# Nanobody design review: hydrogenase assembly chaperone HypC/HupF

The target is the hydrogenase assembly chaperone HypC/HupF.

Target sequence: MCVAVPAEVLEIKEGNIGLVDYGNLKQEVRLDLVDVKVGEYVLVHVGFAIQRLSREEGLETLEIFKQVYAALEE

Starting nanobody, numbered sequentially like the target: QVQLVESGGGLVQAGGSLRLSCAASESLSNFLLIGWFRQAPGPEREFVATIFWREGATYYRNSVKGRFTISRDNAKNTVYLQMNNMKPEDTAVYYCAAIPKDPPSPLDGYFYWGQGTQVTVSS

Modelled complex:
Amino acid sequence: MCVAVPAEVLEIKEGNIGLVDYGNLKQEVRLDLVDVKVGEYVLVHVGFAIQRLSREEGLETLEIFKQVYAALEE
Amino acid sequence: QVQLVESGGGLVQAGGSLRLSCAASESLSNFLLIGWFRQAPGPEREFVATIFWREGATYYRNSVKGRFTISRDNAKNTVYLQMNNMKPEDTAVYYCAAIPKDPPSPLDGYFYWGQGTQVTVSS
Repeated sequence: MCVAVPAEVLEIKEGNIGLVDYGNLKQEVRLDLVDVKVGEYVLVHVGFAIQRLSREEGLETLEIFKQVYAALEE
Repeated sequence: QVQLVESGGGLVQAGGSLRLSCAASESLSNFLLIGWFRQAPGPEREFVATIFWREGATYYRNSVKGRFTISRDNAKNTVYLQMNNMKPEDTAVYYCAAIPKDPPSPLDGYFYWGQGTQVTVSS
């Protein structure tokens, strides 16, 4: 089962390329399909950001993931 | 050479519906993604909707979610954009665009573009 983890947009580069951060992994992705600002979050598919989350939405989503993973470890 | 031909544009009243077609010169399975962008008078094309071929996953610009639907007809090598509850801000030239499958990296894929079709929503 694949669960999409939001990544924070750290930098927007030329050519609609963004550097995004999953916490312990940074990745360059294409931003052609979203309107996003630095500090907001994205969901990524096949190297493309396909959904924008506001910063508040991204942080909330990450907190949910943390709670789910903590429960599964028990 | 990939060729994409749009059709179905025209004039529609606010609240109305219109369906665009994009006929591809080859099988849709030859694309990583195919979809629609639009450009109003101004500097930039903006994303509208796409379908990623292998999974069939669809994604939409937030302002059109719930109003626009992208779909495909594999037998006809055609992708459709059904546009409902149209608004004056939807007025634009609509372009079909596609990226061929298997670029060396997703960062290396580039769009092939159709010629565009005018959509005008009267207020």

All structures and effects on binding described here are computed, not measured, and reflect how a structure prediction model judges each interface.

## 1. Positions 109 and 110

The first candidate puts serine in place of Gly109 and tryptophan in place of Tyr110, both in the nanobody's CDR3. The starting design, which is the incumbent, has no reliable placement on the target, so neither original residue has a known partner.

The pair is predicted to impair binding and is dropped. The candidate has no dependable pose either, leaving no contacts to explain the loss.

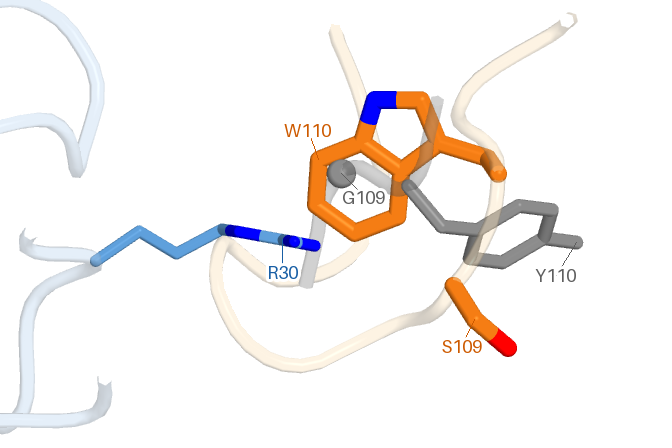
Ser109 and Trp110 near target Arg30, with the old binder laid onto the new pose; in the close-ups, old side chains are gray, new ones orange and target residues blue. Only one of the repeated predictions is pictured each time, with dashes for its possible hydrogen bonds; some don't hold up in repeat predictions, and the text doesn't count them.

## 2. Positions 59 and 109

Aspartate goes in place of Tyr59 in CDR2, again with serine in place of Gly109. Neither old residue has contacts that can be trusted.

This candidate is predicted to bind worse, and the starting design stays. The placement is still uncertain. Serine features in both candidates so far, but never alone, so it cannot be singled out as the cause.

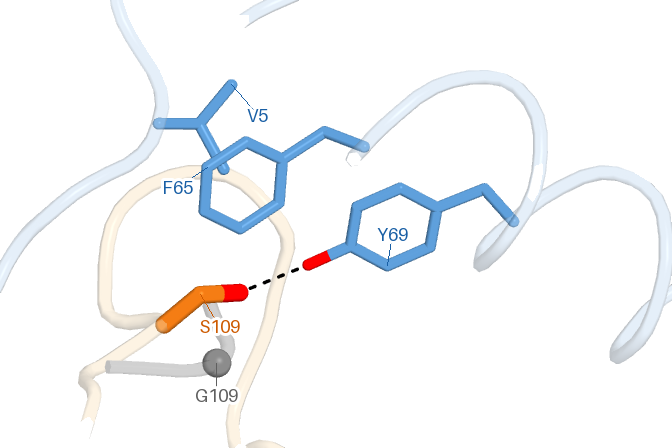
Serine in place of Gly109, with target Val5, Phe65 and Tyr69 drawn and the old binder laid onto the new pose.

## 3. Positions 55 and 59

Both mutations are in CDR2: arginine in place of Glu55 and leucine in place of Tyr59, neither of which has an established contact yet.

The modelled interaction gets weaker, so neither is kept. One reverses a charge and the other removes an aromatic ring, but without a credible complex their effects cannot be explained.

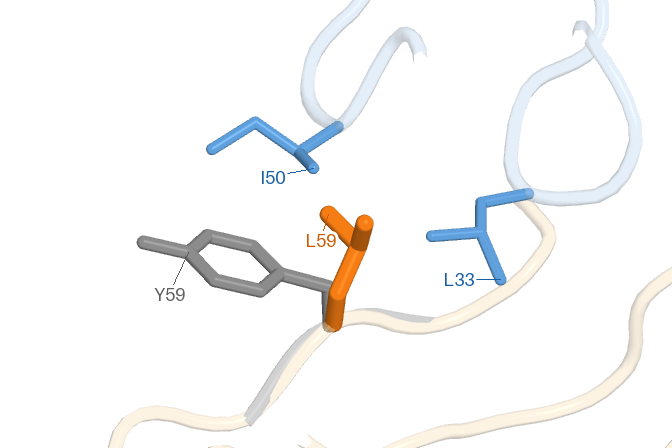
Leucine in place of Tyr59, with target Leu33 and Ile50 drawn and the old binder laid onto the new pose.

## 4. Position 99

This candidate has phenylalanine in place of Ile99, near the start of CDR3. The isoleucine, like the rest of the incumbent, has no defined position against the target.

The mutation is predicted to improve binding greatly, and the candidate becomes the incumbent. A credible pose emerges, with Phe99 lying against Arg30 and Phe48 on the target's strands. A flat aromatic ring suits both an arginine side chain and another ring, and bridging the two probably helps settle the nanobody on this face.

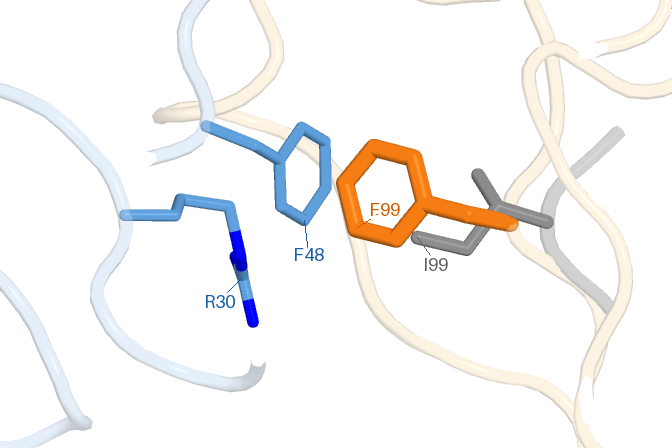
Phenylalanine in place of Ile99, beside target Arg30 and Phe48.

## 5. Positions 33 and 59

Valine goes in place of the nanobody's Leu33 in CDR1, and histidine in place of Tyr59. In the incumbent, the leucine touches target Phe48 and the tyrosine rests on target Ile50.

The candidate is expected to be a much weaker binder and is discarded. It no longer has a reliable pose. Valine is shorter than leucine, and histidine is smaller and more polar than tyrosine, so either could loosen the hydrophobic packing. Their shares of the loss are unknown.

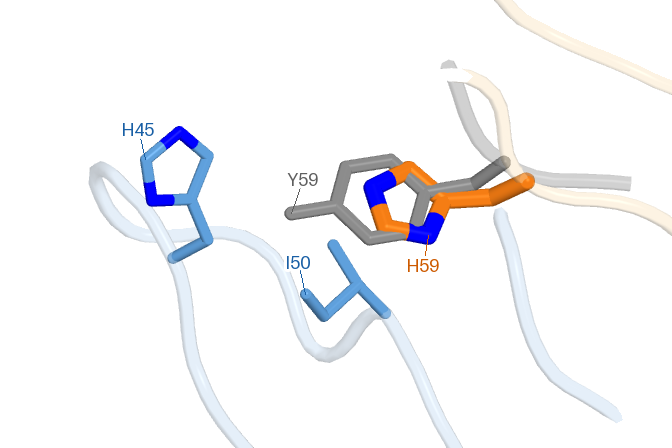
Histidine in place of Tyr59, near target His45 and Ile50.

## 6. Position 99

Here glutamine stands in place of Phe99, whose ring contacts target Arg30 and Phe48.

Predicted binding is far worse, and Phe99 stays. The model can no longer place the nanobody with confidence. A flexible, polar amide is probably a poor substitute for the broad nonpolar surface that the ring offers these residues.

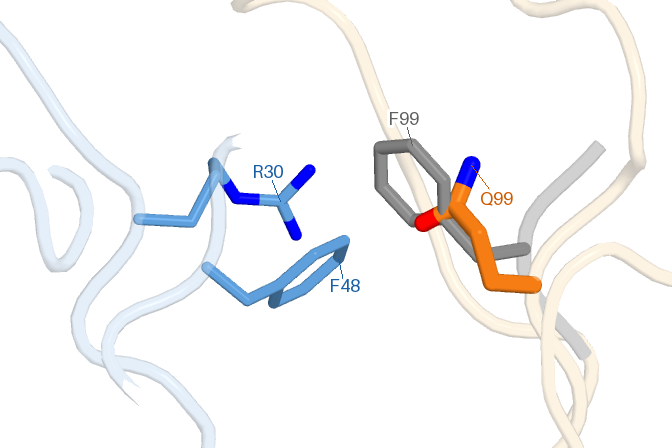
Glutamine in place of Phe99, with target Arg30 and Phe48.

## 7. Position 59

The only mutation is arginine in place of Tyr59, the CDR2 residue that sits against target Ile50.

It is computed to be strongly unfavorable and is not carried forward. The pose again becomes uncertain, this time through a change at position 59 alone. A likely reason is that Ile50 favors a ring to pack against and offers nothing to a positive charge.

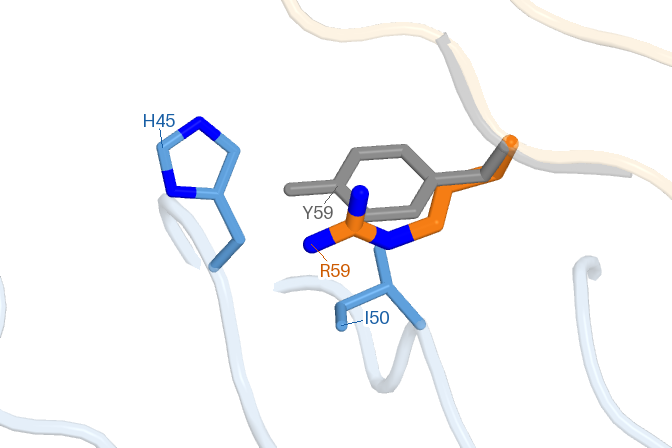
Arginine in place of Tyr59, near target His45 and Ile50, with the candidate laid onto the earlier design's pose.

## 8. Positions 103 and 111

CDR3 receives valine in place of Pro103 and tryptophan in place of Phe111. The proline has no lasting contact with the target, while the phenylalanine touches target Asp32 and Phe48.

The modelled interaction gets stronger, and both mutations pass into the new incumbent. Trp111 retains the old partners and also reaches target Leu33, whereas Val103 makes no consistent contact. The larger indole ring plausibly covers more of this patch. However, replacing a proline can also reshape a loop, so neither mutation can take sole credit.

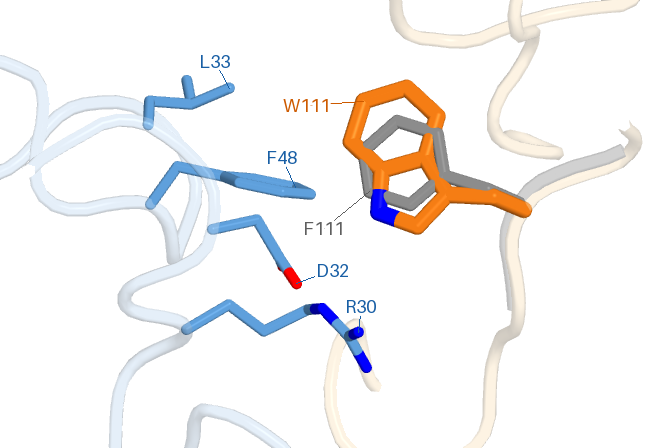
Tryptophan in place of Phe111, among target Arg30, Asp32, Leu33 and Phe48.

## 9. Position 109

Aspartate is tried in place of Gly109, whose backbone forms a hydrogen bond to target Arg30.

Predicted binding is essentially unchanged, so the incumbent keeps its glycine. Asp109 only grazes Arg30, but the neighboring Asp108 picks up a backbone hydrogen bond to it, and the nanobody's Phe52 gains contact with target Leu33. The loop seems to trade one hold on the arginine for another, and the added negative charge brings no net benefit.

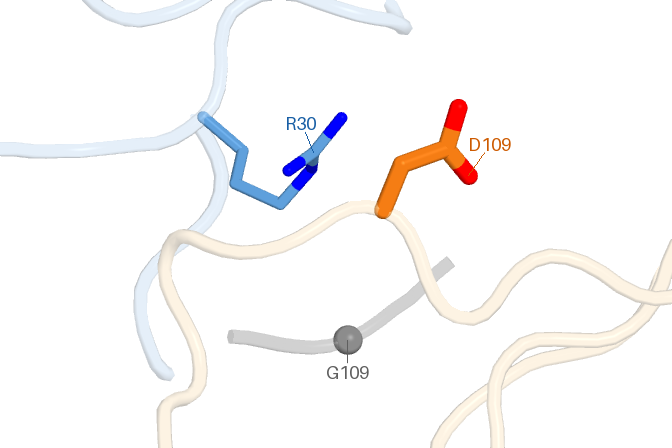
Aspartate in place of Gly109, near target Arg30, with the old binder laid onto the new pose.

## 10. Position 99

This candidate carries lysine in place of Phe99, which spans target Arg30 and Phe48.

It is predicted to bind worse and is set aside. Lys99 still meets Phe48 but not Arg30. Gly109 loses its hydrogen bond to Arg30, and Trp111 loses target Leu33. New contacts do not make up for this: Phe52 reaches target Leu33, Tyr59 reaches target His45, and the Asp108 backbone bonds to Arg30. Lysine's carbon chain can probably imitate part of the ring's packing, but its charge is ill suited to a neighboring arginine.

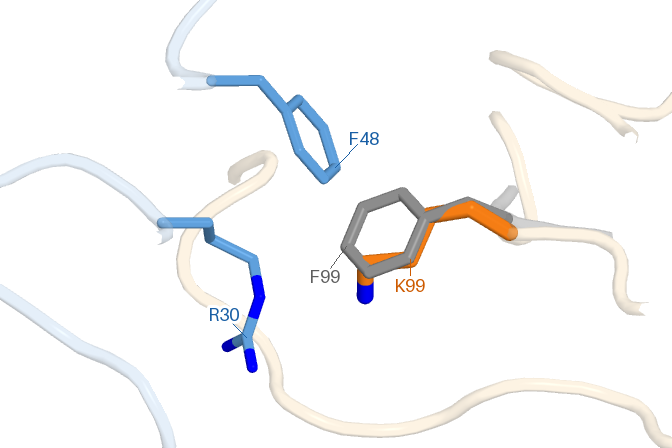
Lysine in place of Phe99, with target Arg30 and Phe48.

## 11. Position 53

Isoleucine goes in place of Trp53, a CDR2 residue with no persistent contact with the target.

The mutation is computed to be favorable and joins the incumbent. Ile53 makes no stable contact either, so the contacts do not explain the gain. An indirect effect on the loop that carries Phe52 and Glu55 is possible.

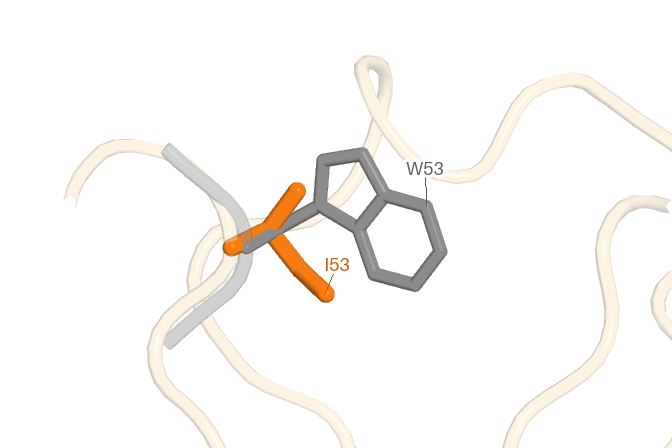
Isoleucine in place of Trp53, with no target residue close enough to be drawn.

## 12. Position 99

The mutation here is leucine in place of Phe99, the ring set against target Arg30 and Phe48.

The result is expected to be a weaker binder, and phenylalanine is retained. Leu99 makes only glancing contact with either residue. Elsewhere in CDR3, Pro106 stops packing against Arg30 and Trp111 comes away from Phe48. Hydrophobicity alone appears insufficient, and the shape of this side chain probably helps position its neighbors.

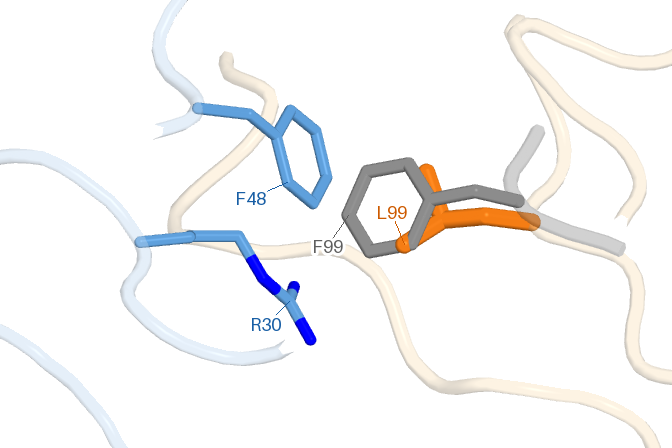
Leucine in place of Phe99, with target Arg30 and Phe48.

## 13. Position 55

Asparagine is put in place of Glu55 in CDR2. The glutamate makes a hydrogen bond to target His45.

This is predicted to impair binding, so Glu55 remains. Asn55 hardly reaches the histidine, and the hydrogen bond is gone. Asparagine is both shorter and uncharged, and this candidate alone cannot tell which difference matters.

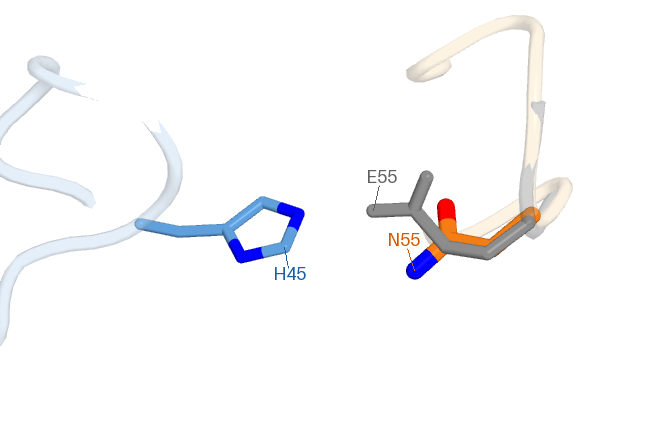
Asparagine in place of Glu55, near target His45.

## 14. Positions 99 and 110

This candidate combines isoleucine in place of Phe99 with glutamate in place of Tyr110. The phenylalanine contacts target Arg30 and Phe48, while the tyrosine has no regular partner.

The modelled interaction stays about as strong, and the incumbent is kept. Ile99 touches only Phe48, and Glu110 finds no steady partner. The nanobody's Leu32, Pro106 and Leu107 lose their packing against target Val46, Arg30 and Ile17, respectively.

These losses do not explain the level outcome, which is notable given how much phenylalanine gains over isoleucine in candidate 4. The mutations adopted since then may make position 99 less critical, or Glu110 may compensate. No candidate separates these possibilities.

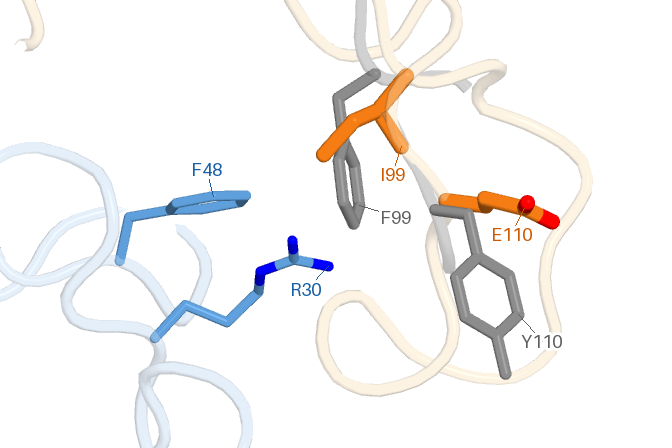
Isoleucine in place of Phe99 and glutamate in place of Tyr110, with target Arg30 and Phe48.

## 15. Position 55

Aspartate goes in place of Glu55, the hydrogen-bonding partner of target His45.

The prediction shows no real change in binding, and the incumbent stands. Asp55 preserves the hydrogen bond. Since aspartate is about the size of the asparagine in candidate 13, the comparison suggests that His45 favors a carboxylate and tolerates either length.

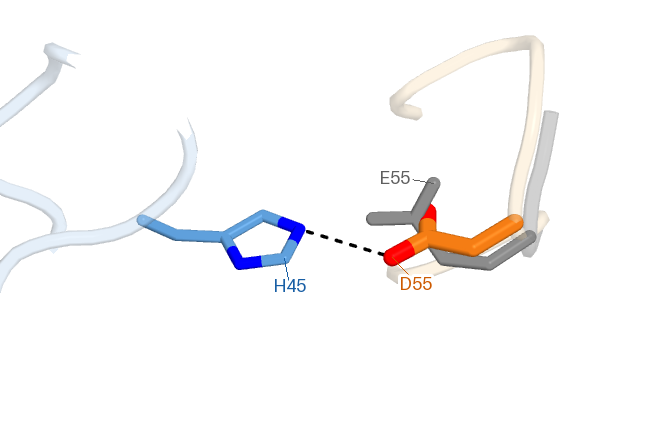
Aspartate in place of Glu55, beside target His45.

## 16. Position 58

CDR2 receives isoleucine in place of Thr58, which has no sustained contact with the target.

The mutation is computed to be roughly neutral and is not adopted. Ile58 also stays clear of the target, although the nanobody's Phe52 gains contact with target Leu33. Extra hydrophobic surface probably offers little where there is nothing to bury it against.

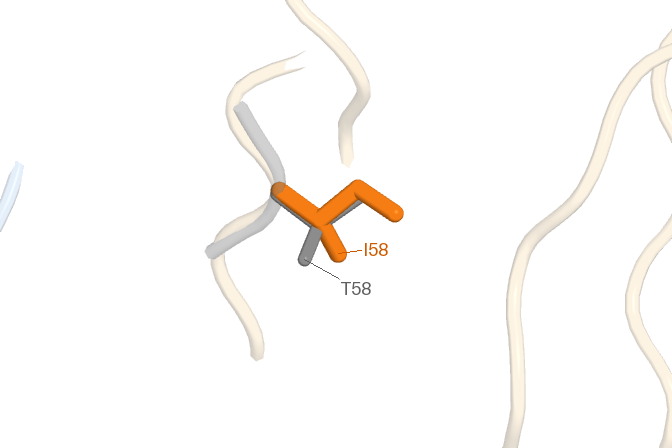
Isoleucine in place of Thr58, with no target residue near enough to be drawn.

## 17. Position 109

Arginine is tried in place of Gly109, which holds target Arg30 through a backbone hydrogen bond.

The modelled interaction gets much weaker, and the glycine stays. Arg109 scarcely touches Arg30 and lacks the hydrogen bond, while Pro106 and Leu107 lose their packing against target Arg30 and Val29, respectively. Aspartate gives up the same bond at no net cost, so the likelier problem is a long, positive side chain disturbing the loop beside the target's own arginine.

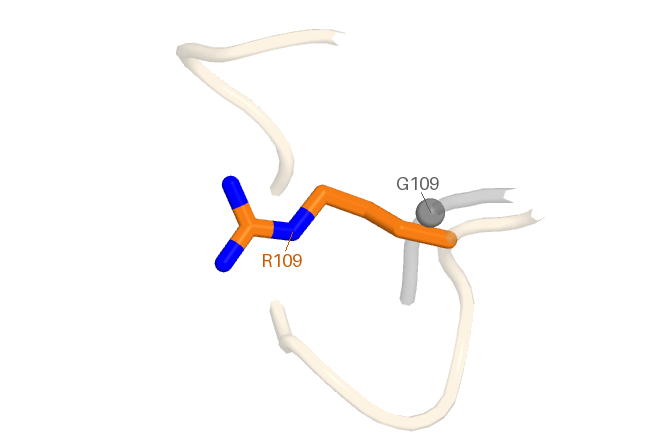
Arginine in place of Gly109, with no target residue within drawing range.

## The resulting design

The best design is candidate 11, which differs from the start by Ile53, Phe99, Val103 and Trp111. It is predicted to bind far better than the starting nanobody, although confidence in its interface is only moderate.

Final sequence: QVQLVESGGGLVQAGGSLRLSCAASESLSNFLLIGWFRQAPGPEREFVATIFIREGATYYRNSVKGRFTISRDNAKNTVYLQMNNMKPEDTAVYYCAAFPKDVPSPLDGYWYWGQGTQVTVSS

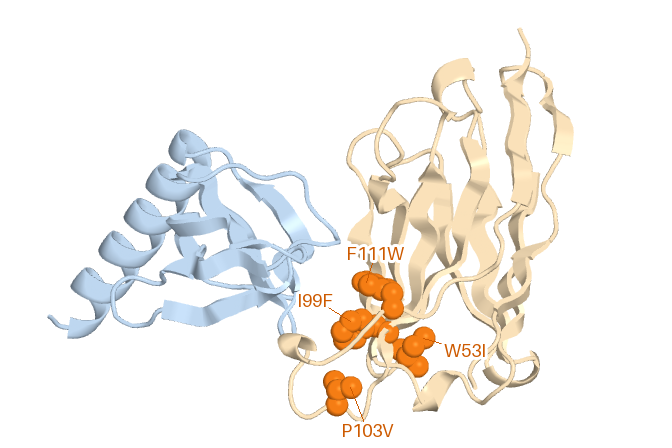
The whole final complex, with the target pale blue, the nanobody pale orange and the side chains that differ from the start as orange spheres.

## What this target wants from a binder

The predictions favor hydrophobic and aromatic side chains gathered around target Phe48, which meets the nanobody's Leu32, Leu33, Phe52, Phe99 and Trp111. Phenylalanine is the best-supported choice at position 99, where it also covers target Arg30. Tryptophan fits position 111, hydrogen bonding to target Asp32 and reaching target Leu33, though its predicted benefit is never separated from that of Val103.

In CDR2, the predictions favor tyrosine at 59 against target Ile50, an acidic residue at 55 for target His45, and isoleucine over tryptophan at the noncontacting position 53. Phe52 also covers target His45, Val46 and Ile50, and framework Phe47 rests on target Leu33, but neither is varied here.

In CDR3, the backbones of Pro106 and Gly109 hydrogen bond to target Arg30, while Leu107 lies against target Ile17, Glu28 and Val29. Position 109 accepts glycine or aspartate.

The predictions argue against positive charge near target Arg30, whether lysine at 99 or arginine at 109. They also disfavor glutamine or leucine at 99, arginine at 59, and exchanging the acid at 55 for asparagine.